# Design review: a helical minibinder against an Apea-like HEPN domain

A tryptophan on one of the target's helices marks this site, alongside a nonpolar stretch of methionine and leucines, with an arginine and a tyrosine farther along. The target is an Apea-like HEPN domain-containing protein from Mycobacteriales, possibly a single domain of it, and the binder had 70 residues and three helices.

Target: MTTVEVELINIAVAIEYWVGACKKDSGSRPQWTKVKNRGYAELLAMHVGSEFREFVGGDECKWARLFWDRYTALKHDPLVSYDSYEISTLMRSGRILLMCALLNRVAGSKEPTRWICQSTQFYGLGERIQDLMASKPKLFRR

Starting binder: NKKKKKEEKLFDIAIKGVDFIGKAAAKIKKEDDDDDDDTKLKKIFKKLPPKLLEQLKKFFKKWKKAKKKK

A model of the two together, with the target as the first chain:
């Protein structure tokens, strides 16, 4: 298992943990109800702000399903091999998602998501993930 | 381009914070989960290196203040 694959797994675990913890912070809000593993990235991507949706190409749920599919595969079979460019792109965009969540929490608003996702610093990554998502025109069947 | 360099520095510090959170969350998840959800989130922030969290807060405050002046 490569370093990038390990980092993707750690990011996925952090997303799951973050979403679980956020249920209490939202008070008695039912939209953070218990969700099976494949729903955590979707919930967080929808929560941090619409600029993340734009950053990953307009369909944050498709991005989240691809991310979680790769996480699940790597977790269950560490000998499985995926294109390293794809895994790096998913890992880095997942890291952007967590960065949005972290800074939003520090700021008390969703303004940091806009700053991050529209920053010229991440323009290249945004193009990479958008190209990757465009290369997957068919939705993954579960 | 001074504004762009300040953004890059803030985001670099935030990336380091996320990397730490990822590793810390993996450790917390392996422990028995006797804590409630409020305690879990507090554990994440408490496990951040205090210097890193302080840097994040300081840079964010400076960033927000600079944006309000315009």
């Amino acid at each position: 298992m490569t370093t990038v694959e390990v980092e993707l797994i750690n990011i996925a675990v952090a997303i799951e943990y973050w979403v679980g913890a956020c249920k209490k912070d939202s008070g008695s809000r039912p939209q953070w109800t218990k969700v099976k593993n494949r729903g955590y990235a979707e919930l967080l991507a929808m929560h941090v702000g619409s600029e993340f949706r734009e950053f990953v190409g307009g369909d944050e749920c498709k991005w989240a399903r691809l991310f979680w599919d790769r996480y699940t595969a790597l977790k269950h079979d560490p000998l499985v091999s995926y294109d390293s460019y794809e895994i790096s792109t998913l890992m880095r965009s997942g890291r952007i998602l967590l960065m949005c969540a972290l800074l939003n929490r520090v700021a008390g608003s969703k303004e940091p998501t806009r700053w991050i996702c529209q920053s010229t610093q991440f323009y290249g990554l945004g193009e990479r993930i958008q190209d990757l998502m465009a290369s997957k025109p068919k939705l993954f069947r579960r | 381009n001074k504004k762009k360099k300040k953004e890059e520095k803030l985001f670099d510090i935030a990336i380091k914070g996320v990397d730490f959170i990822g590793k810390a969350a993996a450790k917390i998840k392996k422990e028995d989960d006797d804590d409630d959800d409020d305690t879990k989130l507090k554990k994440i922030f408490k496990k951040l290196p205090p210097k890193l969290l302080e840097q994040l807060k300081k840079f964010f405050k400076k960033w927000k203040k600079a944006k309000k002046k315009k």

All structures were modelled, and each outcome reflects a computed assessment of the interface rather than a measurement. Every round was compared with the reference, the best design up to that point.

## Round 1: W63A

With W63A in binder helix 3, predicted binding was stronger, and this became the reference. The tryptophan had rested against target W115, while alanine made no steady contact. Binder K40 and L41 gained packing on target A21 and W18, so removing the bulky ring may have let the binder settle differently.

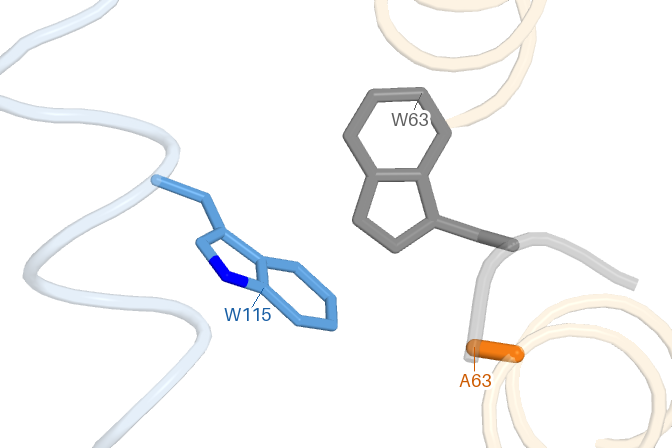
W63A beside target W115, with the old side chain gray, the new one orange and target residues blue. Throughout, dashed lines are the polar contacts of just the one model drawn; the text goes by what most predictions agree on, which may be fewer bonds.

## Round 2: A14M and D37Q

Swapping A14M in helix 1 and D37Q in helix 2 made the modelled interface deteriorate sharply, and both were dropped. Binder A14 had sat against target M99 and L103, whereas D37 had no steady partner. The variant could not be placed reliably. Crowding by methionine is plausible, though neither swap was tested alone.

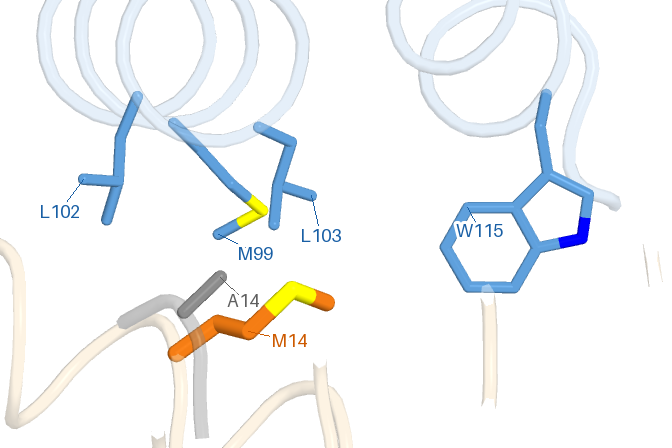
A14M with target M99, L102, L103 and W115.

## Round 3: A25Y

A25Y in helix 1 was predicted to be damaging and was discarded. The alanine had nestled against target V13 and Y17, where a tyrosine ring probably lacked room, although the resulting pose was too uncertain to show this.

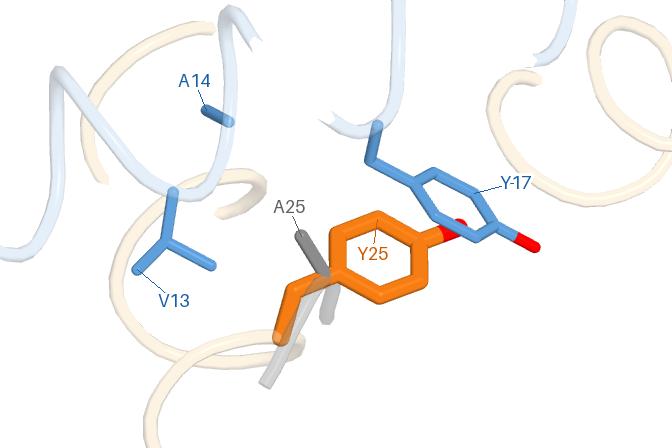
A25Y with target V13, A14 and Y17.

## Round 4: F11L

F11L in helix 1 left predicted binding much weaker, so phenylalanine stayed. Its ring had lain among target M99, W115, I116, S119 and F122, and leucine yielded no dependable pose. A broad aromatic face presumably covered this pocket better than a branched chain.

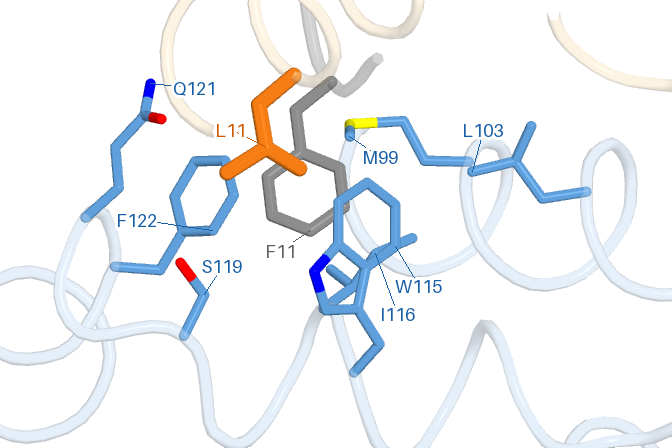
F11L among target M99, L103, W115, I116, S119, Q121 and F122.

## Round 5: K57Q

K57Q in helix 3 was predicted to be tolerated, without displacing the reference. Both side chains only grazed target V106, which suggests the charge mattered little.

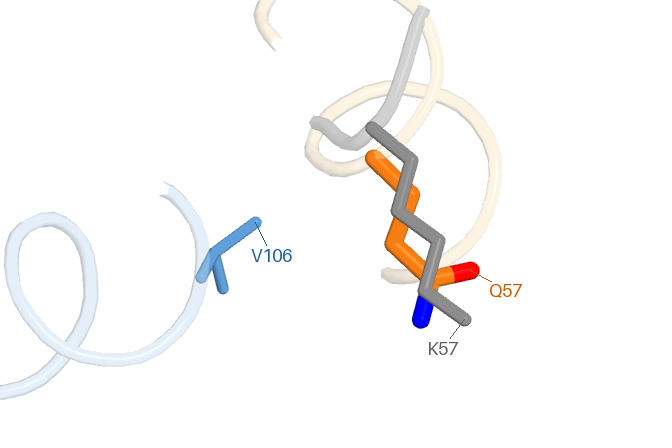
K57Q beside target V106.

## Round 6: L10D

For L10D in helix 1, the predicted effect was strongly negative, and the swap was rejected. Leucine had packed against target L103, while the aspartate variant had no trustworthy placement. Burying a carboxylate against a hydrocarbon side chain would likely be costly.

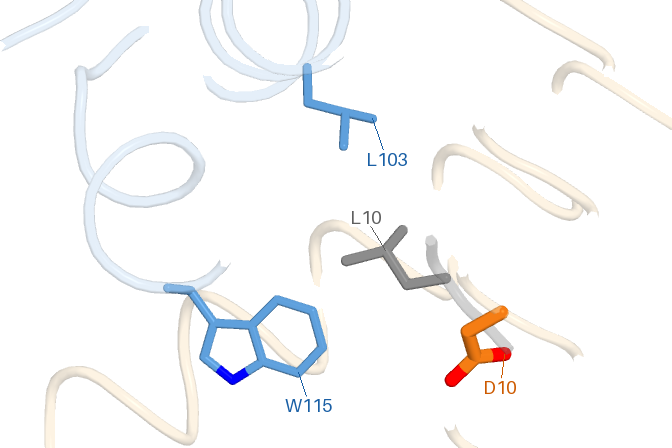
L10D with target L103 and W115.

## Round 7: F60V and A63M

With F60V and A63M in helix 3, the modelled interface improved greatly, giving a new reference. Binder F60 had spread over target L103, V106, A107, P112 and W115; valine kept just V106 and A107, and methionine restored position 63's contact with W115. Binder K64 also reached target A107 and W115, and binder E7 hydrogen-bonded to target S119. A compact residue paired with a flexible one may have fitted better around the target's tryptophan, but their contributions were not separated.

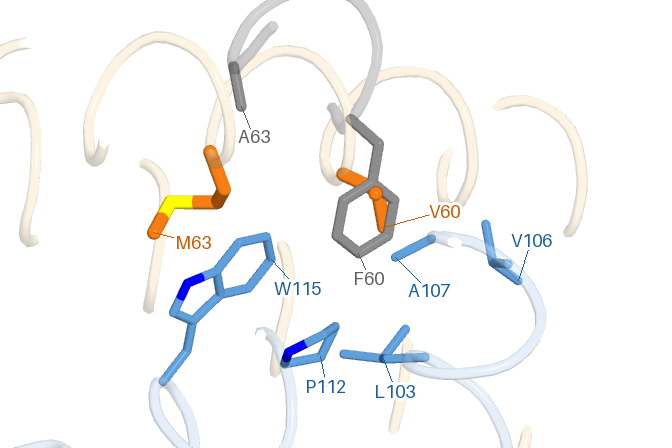
F60V and A63M with target L103, V106, A107, P112 and W115.

## Round 8: I15E, K23R and K29H

Together, I15E, K23R and K29H in helix 1 left predicted binding about the same, and the reference stood. E15 turned isoleucine's packing on target R95 into a salt bridge while still touching target M99. H29 exchanged a salt bridge with target E16 for packing on target V13, and R23 lost a faint touch on target N10. Gains and losses may have cancelled.

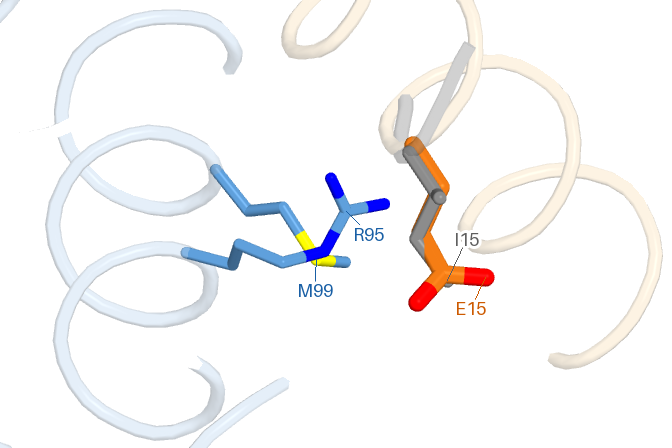
I15E with target R95 and M99.

## Round 9: F11L and V18A

F11L and V18A in helix 1 were expected to hurt badly, and neither was kept. L11 touched only target Q121 and F122, giving up M99, W115, I116 and S119. A18 held target L98 and M99 but lost R95. Since F11L had already been very damaging alone, the cost of V18A remained unclear.

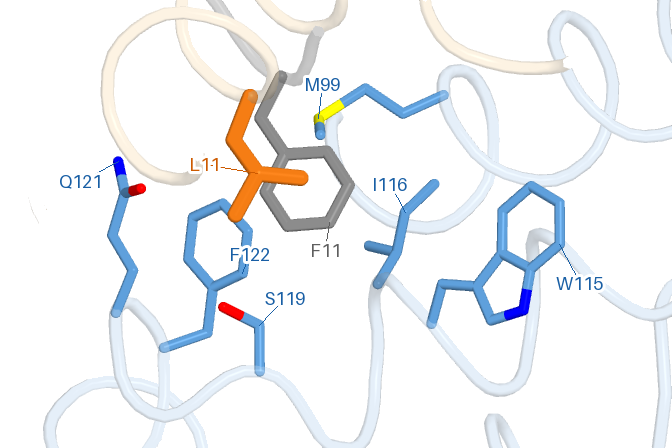
F11L with target M99, W115, I116, S119, Q121 and F122.

## Round 10: I15E, G22A and L41M

Combining I15E and G22A in helix 1 with L41M in helix 2 had a positive predicted effect, and all three entered the reference. E15 again paired with target R95. A22, like the glycine, just brushed target N10 and A14, but may have steadied its helix. M41 kept leucine's contact with target W18 and traded target A21 and D25 for R105. No single swap could be credited.

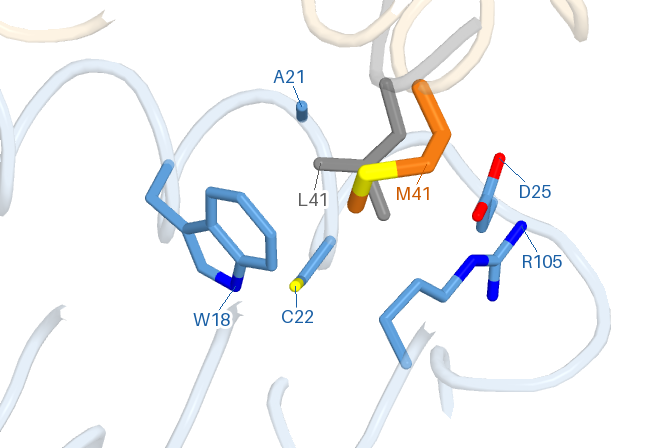
L41M with target W18, A21, C22, D25 and R105.

## Round 11: K29H

On its own, K29H in helix 1 was predicted to be advantageous and was carried forward. In this reference the lysine had no steady partner, whereas histidine packed on target V13 and hydrogen-bonded to target Y17. A polar ring appeared to suit this mix of nonpolar surface and hydrogen-bonding group.

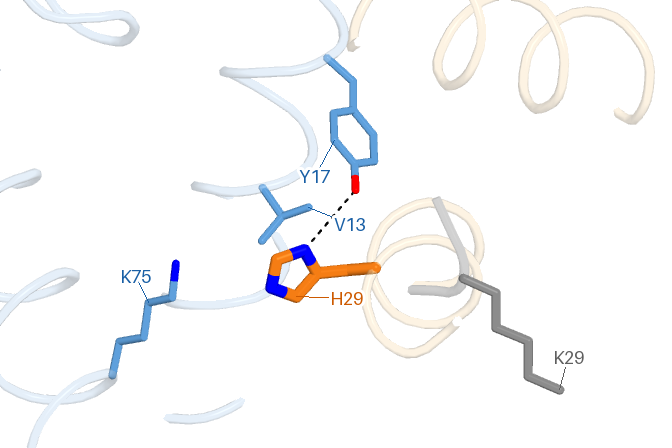
K29H with target V13, Y17 and K75, the old binder laid onto the new pose.

## Round 12: D12N, D38R and K57E

D12N, D38R and K57E, one in each helix, made little difference to predicted binding and were not adopted. N12 newly skimmed target Q121, and E57 lay on target V106 as lysine had. R38 kept aspartate's packing on target A21 and K24 and added a salt bridge to target D25, with no evident net benefit.

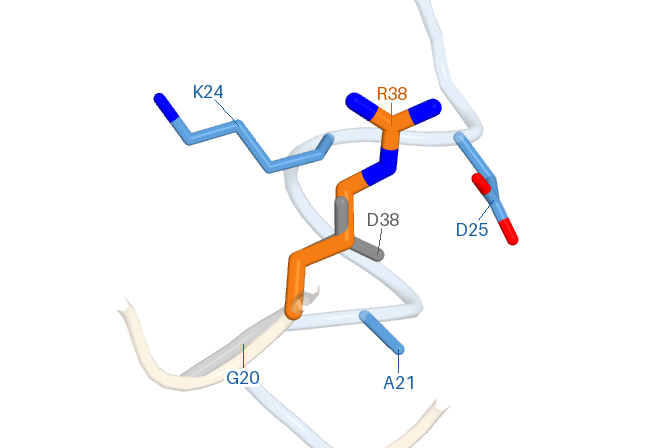
D38R with target G20, A21, K24 and D25.

## Round 13: H29K and M41F

After H29K in helix 1 and M41F in helix 2, predicted binding was far weaker, so the reference held. Lysine bridged to target E16 but gave up histidine's contacts with target V13 and Y17. F41 retained target W18 and A21 but left Y17 for R105. Both swaps thus withdrew from the tyrosine, which may explain the decline.

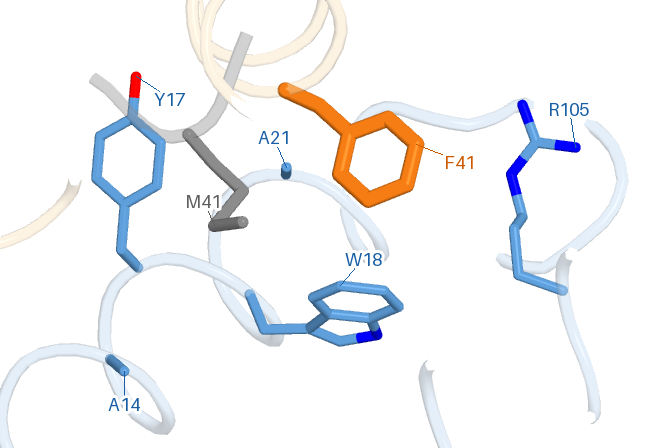
M41F with target A14, Y17, W18, A21 and R105.

## Round 14: F11V and A25R

The modelled interface deteriorated with F11V and A25R in helix 1, and both were set aside. V11 kept target M99, Q121 and F122 but lost L103, W115, I116 and S119. R25 kept target V13 and Y17 but lost target A14. Either could have been responsible, and the contacts did not explain why the setback was milder than with F11L.

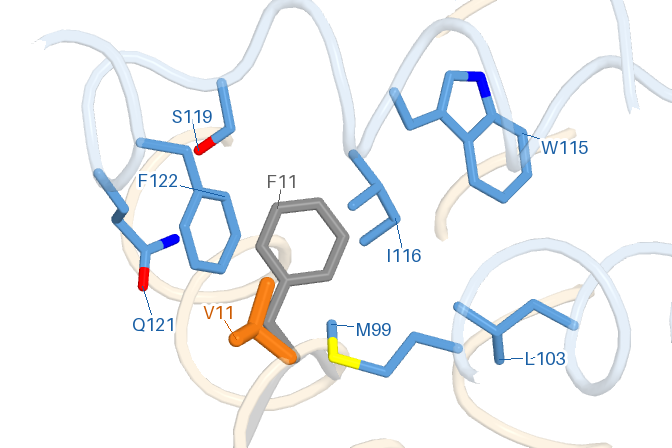
F11V with target M99, L103, W115, I116, S119, Q121 and F122.

## Round 15: D19S and D38I

D19S in helix 1 and D38I in helix 2 were expected to hurt and went no further. Serine reduced the salt bridge with target R95 to a hydrogen bond, while isoleucine touched target A21 and K24 as before. The lost charge pair seemed the likelier cause, though it was not isolated.

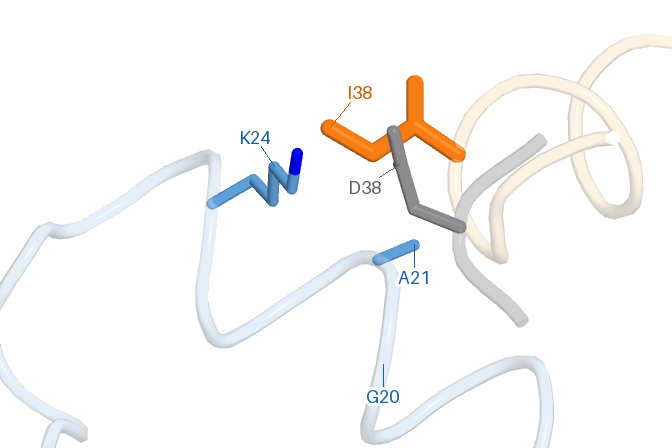
D38I with target G20, A21 and K24.

## Round 16: K64R

The predicted effect of K64R in helix 3 was neutral, and lysine stayed. Arginine preserved the hydrogen bond to target A107's backbone and the packing on target W115, adding a salt bridge to target E111. Lost contacts at binder E7 and L10 may have offset that gain.

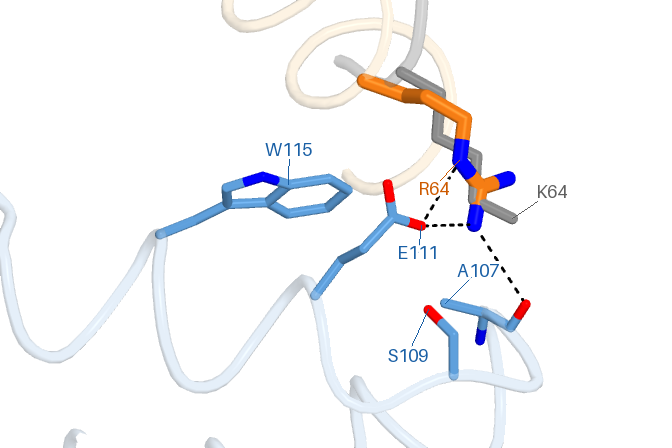
K64R with target A107, S109, E111 and W115.

## What this target wants

The best design was the round 11 reference, carrying I15E, G22A, K29H, L41M, F60V and W63M. Its modelled interface was confident, and its predicted binding was far stronger than the starting binder's.

Final binder: NKKKKKEEKLFDIAEKGVDFIAKAAAKIHKEDDDDDDDTKMKKIFKKLPPKLLEQLKKFVKKMKKAKKKK

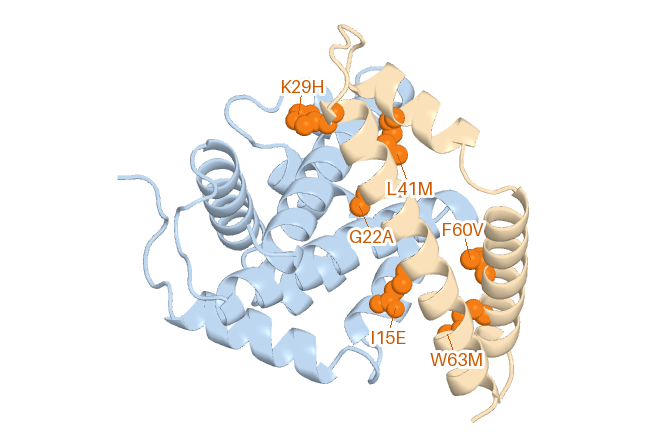
The final complex, with the target pale blue, the binder pale orange and changed side chains as orange spheres.

The predictions favored a nonpolar core on binder helix 1: an aromatic F11 in the pocket around target W115, I116 and F122, with L10, A14 and V18 covering target L98, M99 and L103. On helix 3, they preferred compact V60 together with flexible M63 near target W115.

Around target Y17, they favored a small residue at binder position 25, histidine at 29 and, less certainly, methionine at 41. An acid at binder position 19 appeared to suit target R95, while position 57 tolerated varied charges.

The predictions argued against losing the ring at binder position 11, putting an acid at 10, or adding bulk at 25 and probably 14. Designs with extra salt bridges to target D25 or E111 brought no predicted gain.